Researcher: The target is a single-stranded DNA-binding protein from Hyphomicrobiales: MFHASVYGRIGQDPVQRTSAAGNTWATASIACDIASEGGPPLWLSIVAFGKIAELLLRHDKGDLLSISGKLQVNRWRDRDGNQREQLQIIADTVISARTVRPAGGRKRQQPREEQQLNLA
The starting nanobody, numbered sequentially along its chain, is: QVQLVESGGGLVQAGGSLRLSCAASGRTESINFVGWFRQAPGKERDIVAAIFRQSDFTYYADSVKGRFTISRDNAKNTVYLQMNSLKPEDTAVYYCNATFRENSPFSHYESWGQGTQVTVSS

Predicted starting complex, target first:
Amino acid sequence: MFHASVYGRIGQDPVQRTSAAGNTWATASIACDIASEGGPPLWLSIVAFGKIAELLLRHDKGDLLSISGKLQVNRWRDRDGNQREQLQIIADTVISARTVRPAGGRKRQQPREEQQLNLA
Amino acid sequence: QVQLVESGGGLVQAGGSLRLSCAASGRTESINFVGWFRQAPGKERDIVAAIFRQSDFTYYADSVKGRFTISRDNAKNTVYLQMNSLKPEDTAVYYCNATFRENSPFSHYESWGQGTQVTVSS
């Protein structure tokens, strides 16, 4: 088994693929900074099932998290005939501020902005 | 692109067994994973088990762990669900689902079978 742990930012809101609540599955993408080159991030696909999917679905685009799970390389030929390759983690662990806080922990209300520098 | 046909459903007494089959045809090499889902009357469709085409990873919902086994035969493009120690709570329409890899990391594509009824009587 090739098991990996990565740390990065979610590229878009995680997507729930079936019914609400309970036994579900979810997908997301994570951008990992491989800063040694200064180039674009390494993108990985995330698939999660059941309770791990529920944890993943608590996150939003841009959230930092660690994902651990089975790493696999998916290879296929797309509809245009091009060879494609995708790094994919089947998650068994999701760790972030949203998953390690005690039950009932919530963000303190902040002043309107300690520094009103909008990235707009 | 991919067609899925379920078979093997039926009526069985509690404690009995059934084996479901999901035969895939078409562009099957693009399948990422195949899942079994079920929908009981008045409930939403829930995942039961999943198996990846290019790895041995399997997933089981807590309610079926130890009783159900998912397997595949890639040469036949078929995924199986062996259901043992069946309970009345397992009564549902069972659907096969295939998920696909796409050109965009944000795109998701899936195909569903028509479903097969499983009824477990007490």
Where does it sit?

Modeller: On the target's strands and adjoining loops, around Trp25, Phe49 and Ile90 and the more polar stretch from Gln72 to Arg79. All structures and outcomes here are computed predictions about the interface, not measurements.

Researcher: So if I introduce N32L, E102R and F106L, does binding go down?

Modeller: Yes, predicted binding drops sharply, with no reliable pose. The swaps remove CDR1 Asn32's hydrogen bond to target Gln88, put a positive charge where CDR3 Glu102 pairs with target Arg79, and shrink the binder's Phe106. Their effects can't be separated.

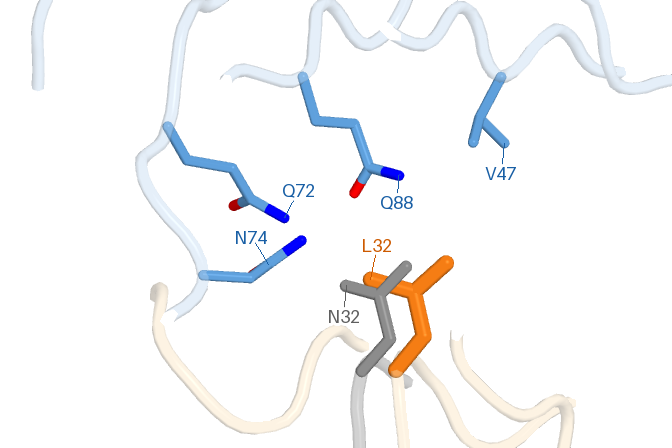
N32L near target Asn74 and Gln88, with old side chains gray, new ones orange and target residues blue. Throughout, dashed lines are the polar contacts of just the one model drawn; some don't hold up in repeat predictions, and the text doesn't count them.

Researcher: Is N32Y deleterious to binding?

Modeller: Yes, predictably so in the model's ranking, though less drastically. Tyrosine keeps the bond to target Gln88 and touches Trp25 and Asn74, but the binder's Phe37 leaves target Trp25. The ring may be too bulky here.

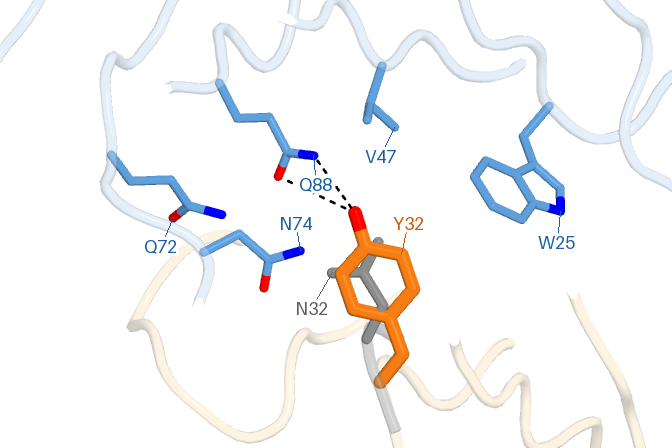
N32Y with target Trp25, Asn74 and Gln88.

Researcher: Might Y109I make this a weaker binder?

Modeller: Not weaker; predicted stronger, and it becomes the current lead. Neither side chain at this CDR3 position steadily contacts the target, so the effect is probably indirect. Elsewhere, binder Glu29 gains a salt bridge to target Arg77, and binder Ile47 a backbone bond to Asn23.

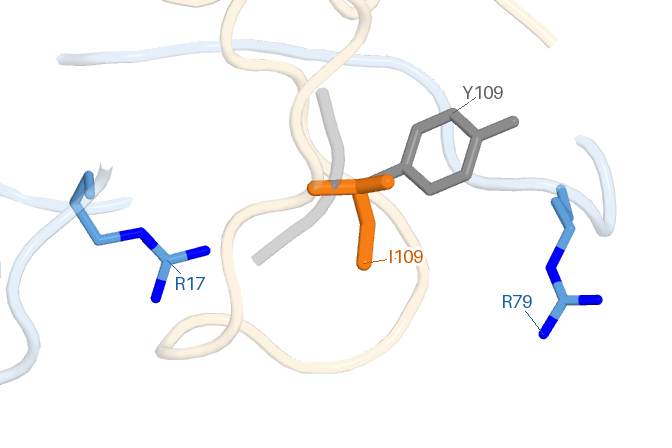
Y109I with target Arg17 and Arg79.

Researcher: Does N32K improve recognition of the target?

Modeller: No, predicted recognition is far worse. Asparagine only grazes target Val47, Asn74 and Gln88 in the current lead, yet lysine leaves no credible pose. A long, charged side chain probably doesn't fit there.

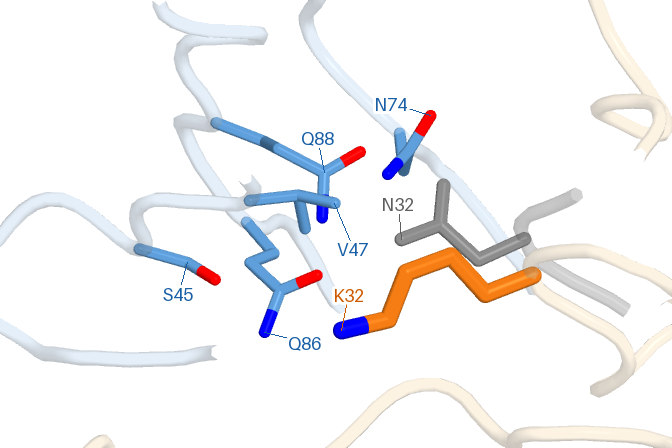
N32K with target Val47, Asn74 and Gln88.

Researcher: If I introduce S30Y, S55G, E102Q and P105D, does binding go down?

Modeller: Yes, steeply, in the prediction. The binder's Tyr30 reaches target Asp78 and Arg79, but Gly55 gives up the hydrogen bond to Gln72, Gln102 the salt bridge to Arg79, and Asp105 the backbone bond to Gln86. Those losses plausibly outweigh the gain.

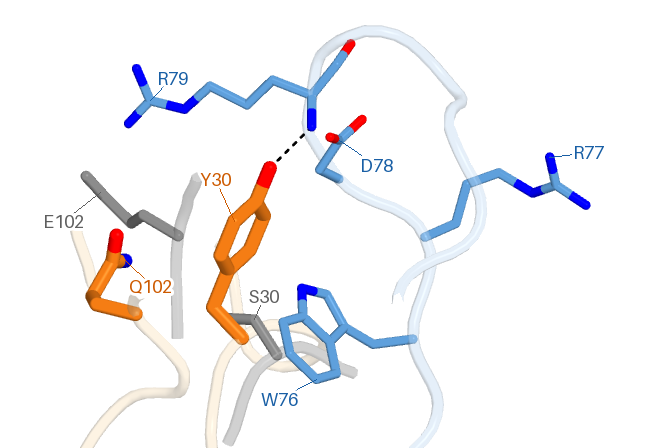
S30Y and E102Q beside target Trp76 through Arg79.

Researcher: Is F57Y deleterious?

Modeller: No, it is predicted to be neutral, so the current lead stays. Either ring at this CDR2 position rests against target Lys70 and Ile90, and the hydroxyl adds no bond.

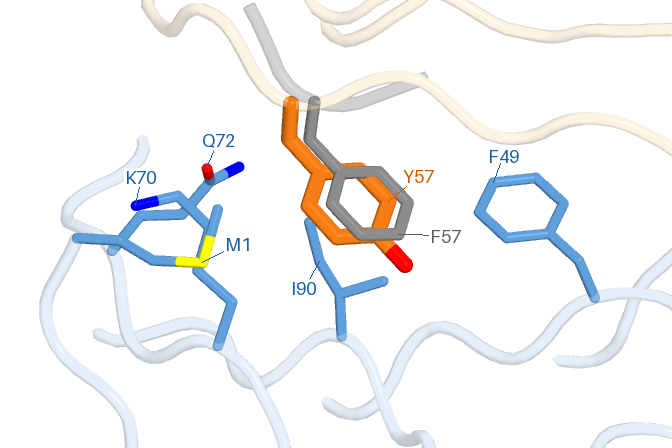
F57Y with target Lys70 and Ile90.

Researcher: I wonder whether F33M, E102Y, N103Y and P105N make a weaker binder.

Modeller: Yes, a much weaker one is predicted, and the pose shifts. The binder's Met33 keeps target Trp25 but loses Phe49, while CDR3 loses its salt bridge to Arg79 and its hydrogen bonds to Asp80 and Arg84. No single swap can be blamed.

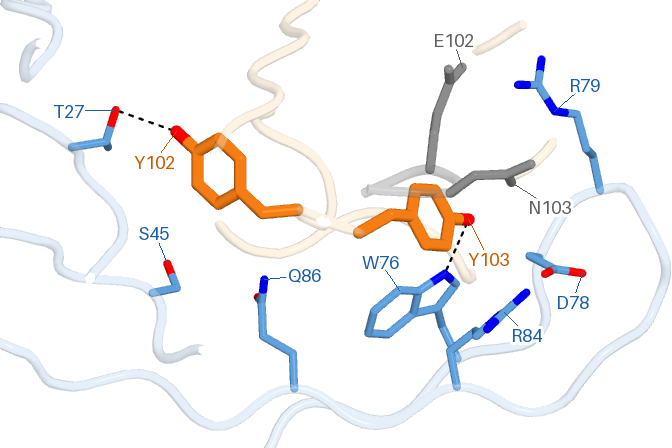
N103Y and E102Y near target Trp76, Arg79 and Arg84, with the old binder laid onto the new pose.

Researcher: Do E29D, Q54N, R101N and H108Y improve recognition?

Modeller: Yes, predicted recognition improves, making this candidate the current lead. The binder's Tyr108 adds hydrogen bonds to target Ser45 and Gln88, which histidine didn't reach. Asp29 keeps the Arg77 salt bridge and adds a backbone bond, while the shorter Asn54 and Asn101 still bond to target Asn74. The credit belongs to the set.

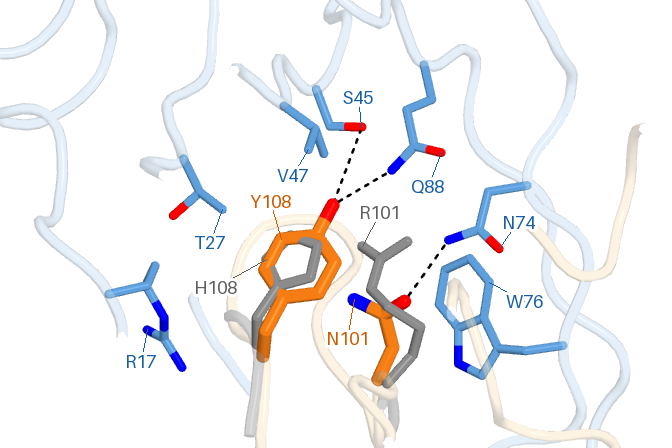
H108Y and R101N with target Ser45, Asn74, Trp76 and Gln88.

Researcher: With F52R, T99R, S104V and Y108K, does binding go down?

Modeller: Yes, predicted binding falls heavily, and no dependable pose emerges. Positive charges replace the binder's Phe52, against target Phe49 and Ile90, Thr99, against Trp25, and the hydrogen-bonding Tyr108. Burying them is probably costly.

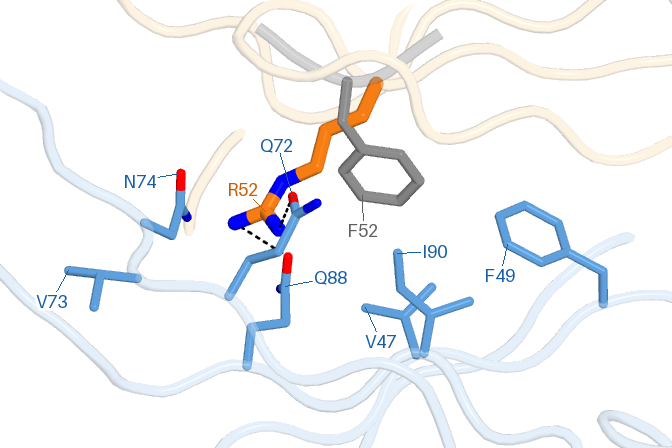
F52R with target Val47, Phe49 and Ile90.

Researcher: Are F57Y, T99A and N103D together deleterious?

Modeller: No, they are predicted to be advantageous, and all carry into the current lead. The contacts don't explain why. The binder's Tyr57 and Ala99 touch what their predecessors did, while Asp103 loses a bond to target Arg79 and sits near the like-charged Asp78.

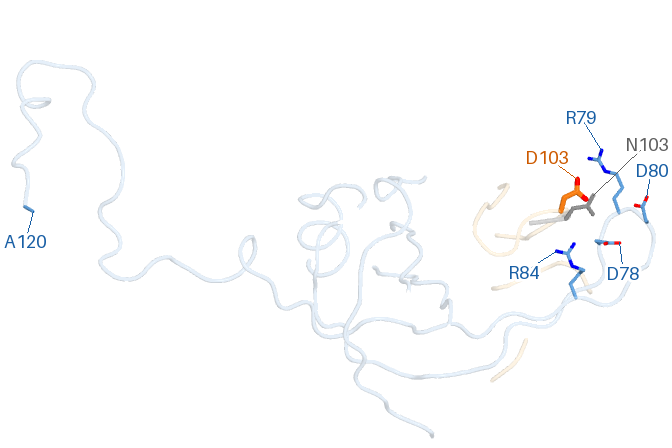
N103D with target Asp78, Arg79 and Arg84.

Researcher: Would N32S, F33Y and R53E make a weaker binder?

Modeller: Yes, far weaker by prediction. The binder's Tyr33 adds a hydrogen bond to target Trp25, but Ser32 keeps only Asn74, losing Gln88. Glu53 gives up arginine's bond to the backbone of target Arg75, as a carboxylate can't donate one.

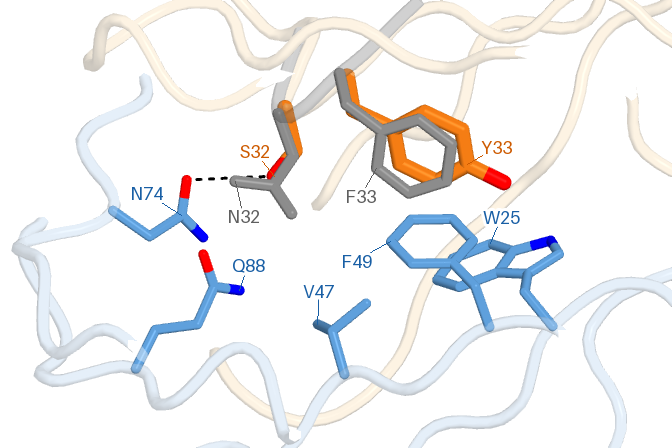
F33Y and N32S with target Trp25, Phe49, Asn74 and Gln88.

Researcher: Does Y59V improve recognition?

Modeller: No, predicted recognition is essentially unaffected, and the current lead stands. Valine touches target Phe49 as tyrosine does, so this CDR2 position seems not to need a ring.

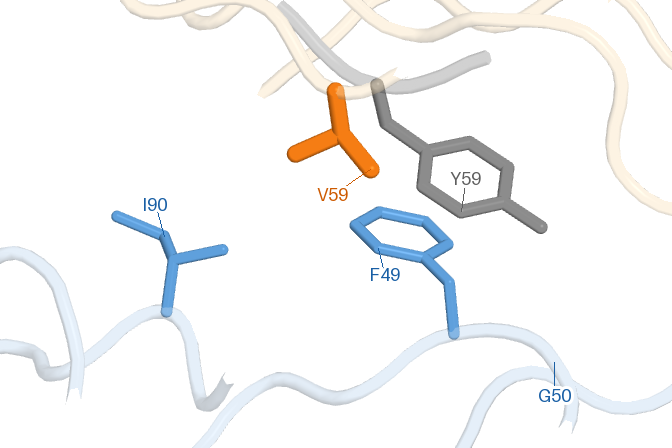
Y59V with target Phe49 and Ile90.

Researcher: So if I introduce F52L, does binding go down?

Modeller: Yes, predicted binding drops. Leucine keeps target Ile90 but loses Phe49, and the binder's nearby Ser55 loses its bond to Gln72. The larger ring seems necessary to span that hydrophobic patch.

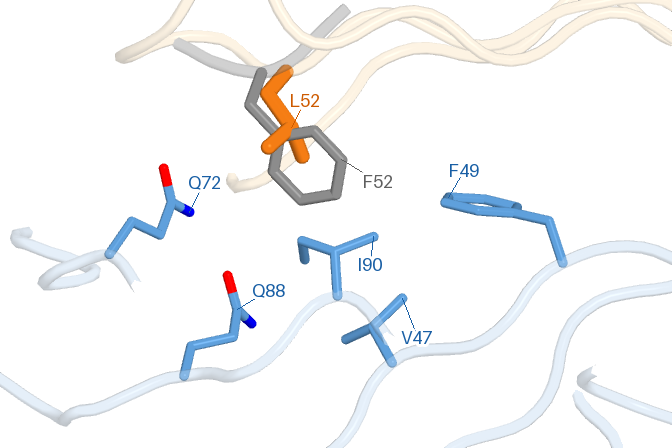
F52L with target Phe49, Gln72 and Ile90.

Researcher: Is F33M alone deleterious?

Modeller: No, it is modelled as neutral and isn't kept. Here methionine lies against both target Trp25 and Phe49, as phenylalanine does, suggesting that a flexible hydrophobic chain can serve.

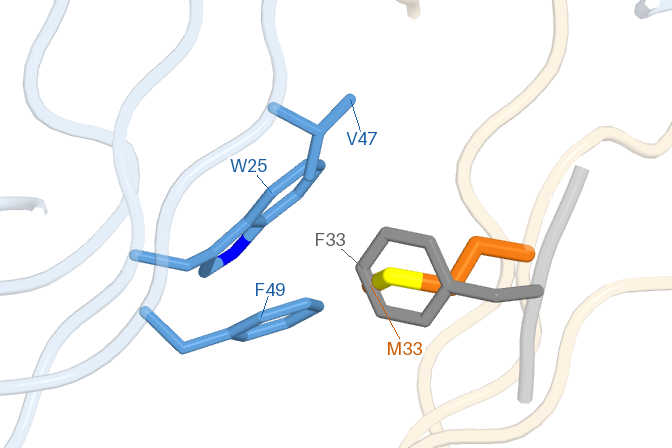
F33M with target Trp25 and Phe49.

Researcher: Could you tell me if Y108E makes a weaker binder?

Modeller: Yes, the prediction is much weaker. Tyrosine lies against target Arg17, Trp25 and Thr27 and bonds to Ser45 and Gln88, whereas glutamate holds no lasting contact. This isolates the position's importance: ring and hydroxyl together appear to anchor CDR3.

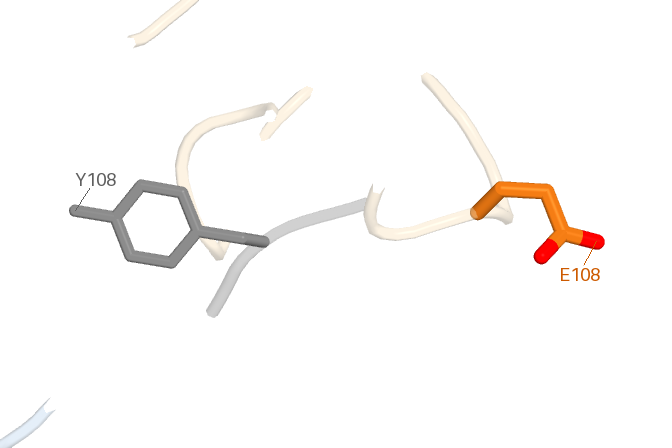
Y108E, with the old binder laid onto the new pose and no target residue close enough to draw.

Researcher: Do D29T, Y59F and P105L improve recognition?

Modeller: No, predicted recognition worsens. The binder's Phe59 keeps target Phe49 and Leu105 keeps Trp76, but uncharged Thr29 loses Arg77 altogether. That is the likeliest cause, though it isn't isolated.

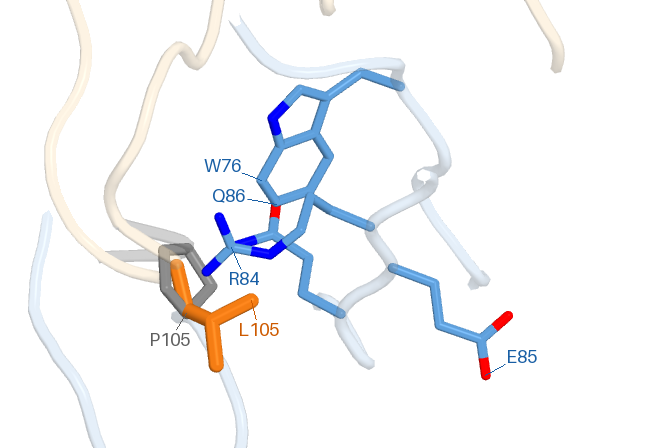
P105L with target Trp76 and Gln86.

Researcher: If I introduce Y59K, does binding go down?

Modeller: No, predicted binding holds steady, and the current lead remains. Lysine lies along target Phe49 and Ile90 and forms a salt bridge with Asp92. Lost framework contacts with target Ser19, Asn23 and Trp25 may offset that.

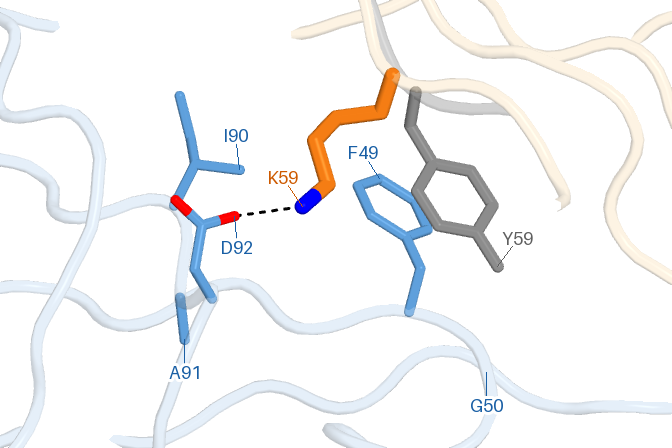
Y59K with target Phe49, Ile90 and Asp92.

Researcher: Are S30D, F33L, Y59N and F106L deleterious?

Modeller: Yes, severely so in the prediction. Each swapped residue keeps its partners, but the binder's Arg27 and Asp29 lose their bonds to target Arg77. The added Asp30 may disturb CDR1, or the smaller leucines may pack less fully; the contacts don't settle it.

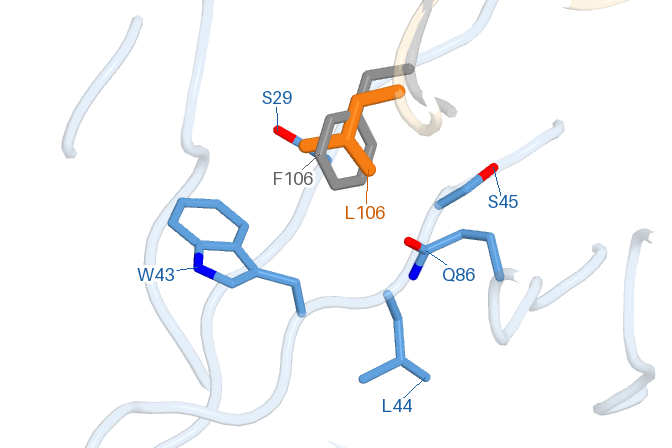
F106L with target Ser29, Trp43, Ser45 and Gln86.

Researcher: Which candidate is best overall?

Modeller: The one carrying E29D, Q54N, F57Y, T99A, R101N, N103D, H108Y and Y109I. It has a confidently predicted interface and is expected to bind far better than the start: QVQLVESGGGLVQAGGSLRLSCAASGRTDSINFVGWFRQAPGKERDIVAAIFRNSDYTYYADSVKGRFTISRDNAKNTVYLQMNSLKPEDTAVYYCNAAFNEDSPFSYIESWGQGTQVTVSS

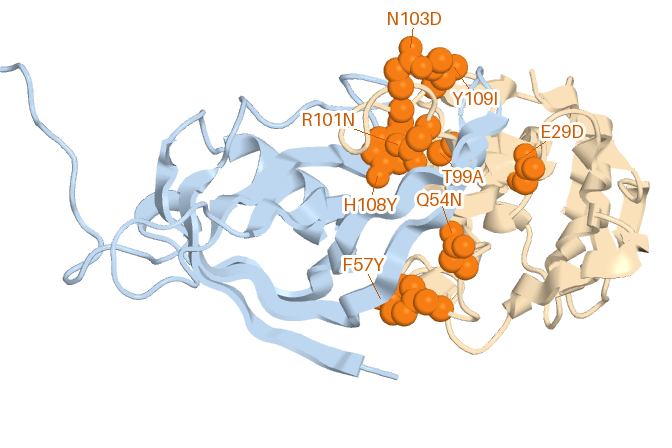
The final complex, with the target pale blue, the binder pale orange and changed side chains as orange spheres.

Researcher: What does this target want from a binder?

Modeller: The predictions favor hydrophobic cover for target Trp25, Phe49 and Ile90: phenylalanine at binder position 52, phenylalanine or methionine at 33, and an aromatic ring at 57. They favor binder Tyr108 reaching target Ser45 and Gln88, and compact Asn32 bridging Asn74 and Gln88. The best candidates also place acids at binder positions 29 and 102, facing target Arg77 and Arg79, although those are only swapped alongside other positions.

Binder position 59 tolerates variety, and isoleucine is favored over tyrosine at 109 despite making no steady contact. The predictions argue against bulk or positive charge at 32, a smaller side chain at 52, a charged one at 108, and swaps that loosen the hold on target Arg77 and Arg79.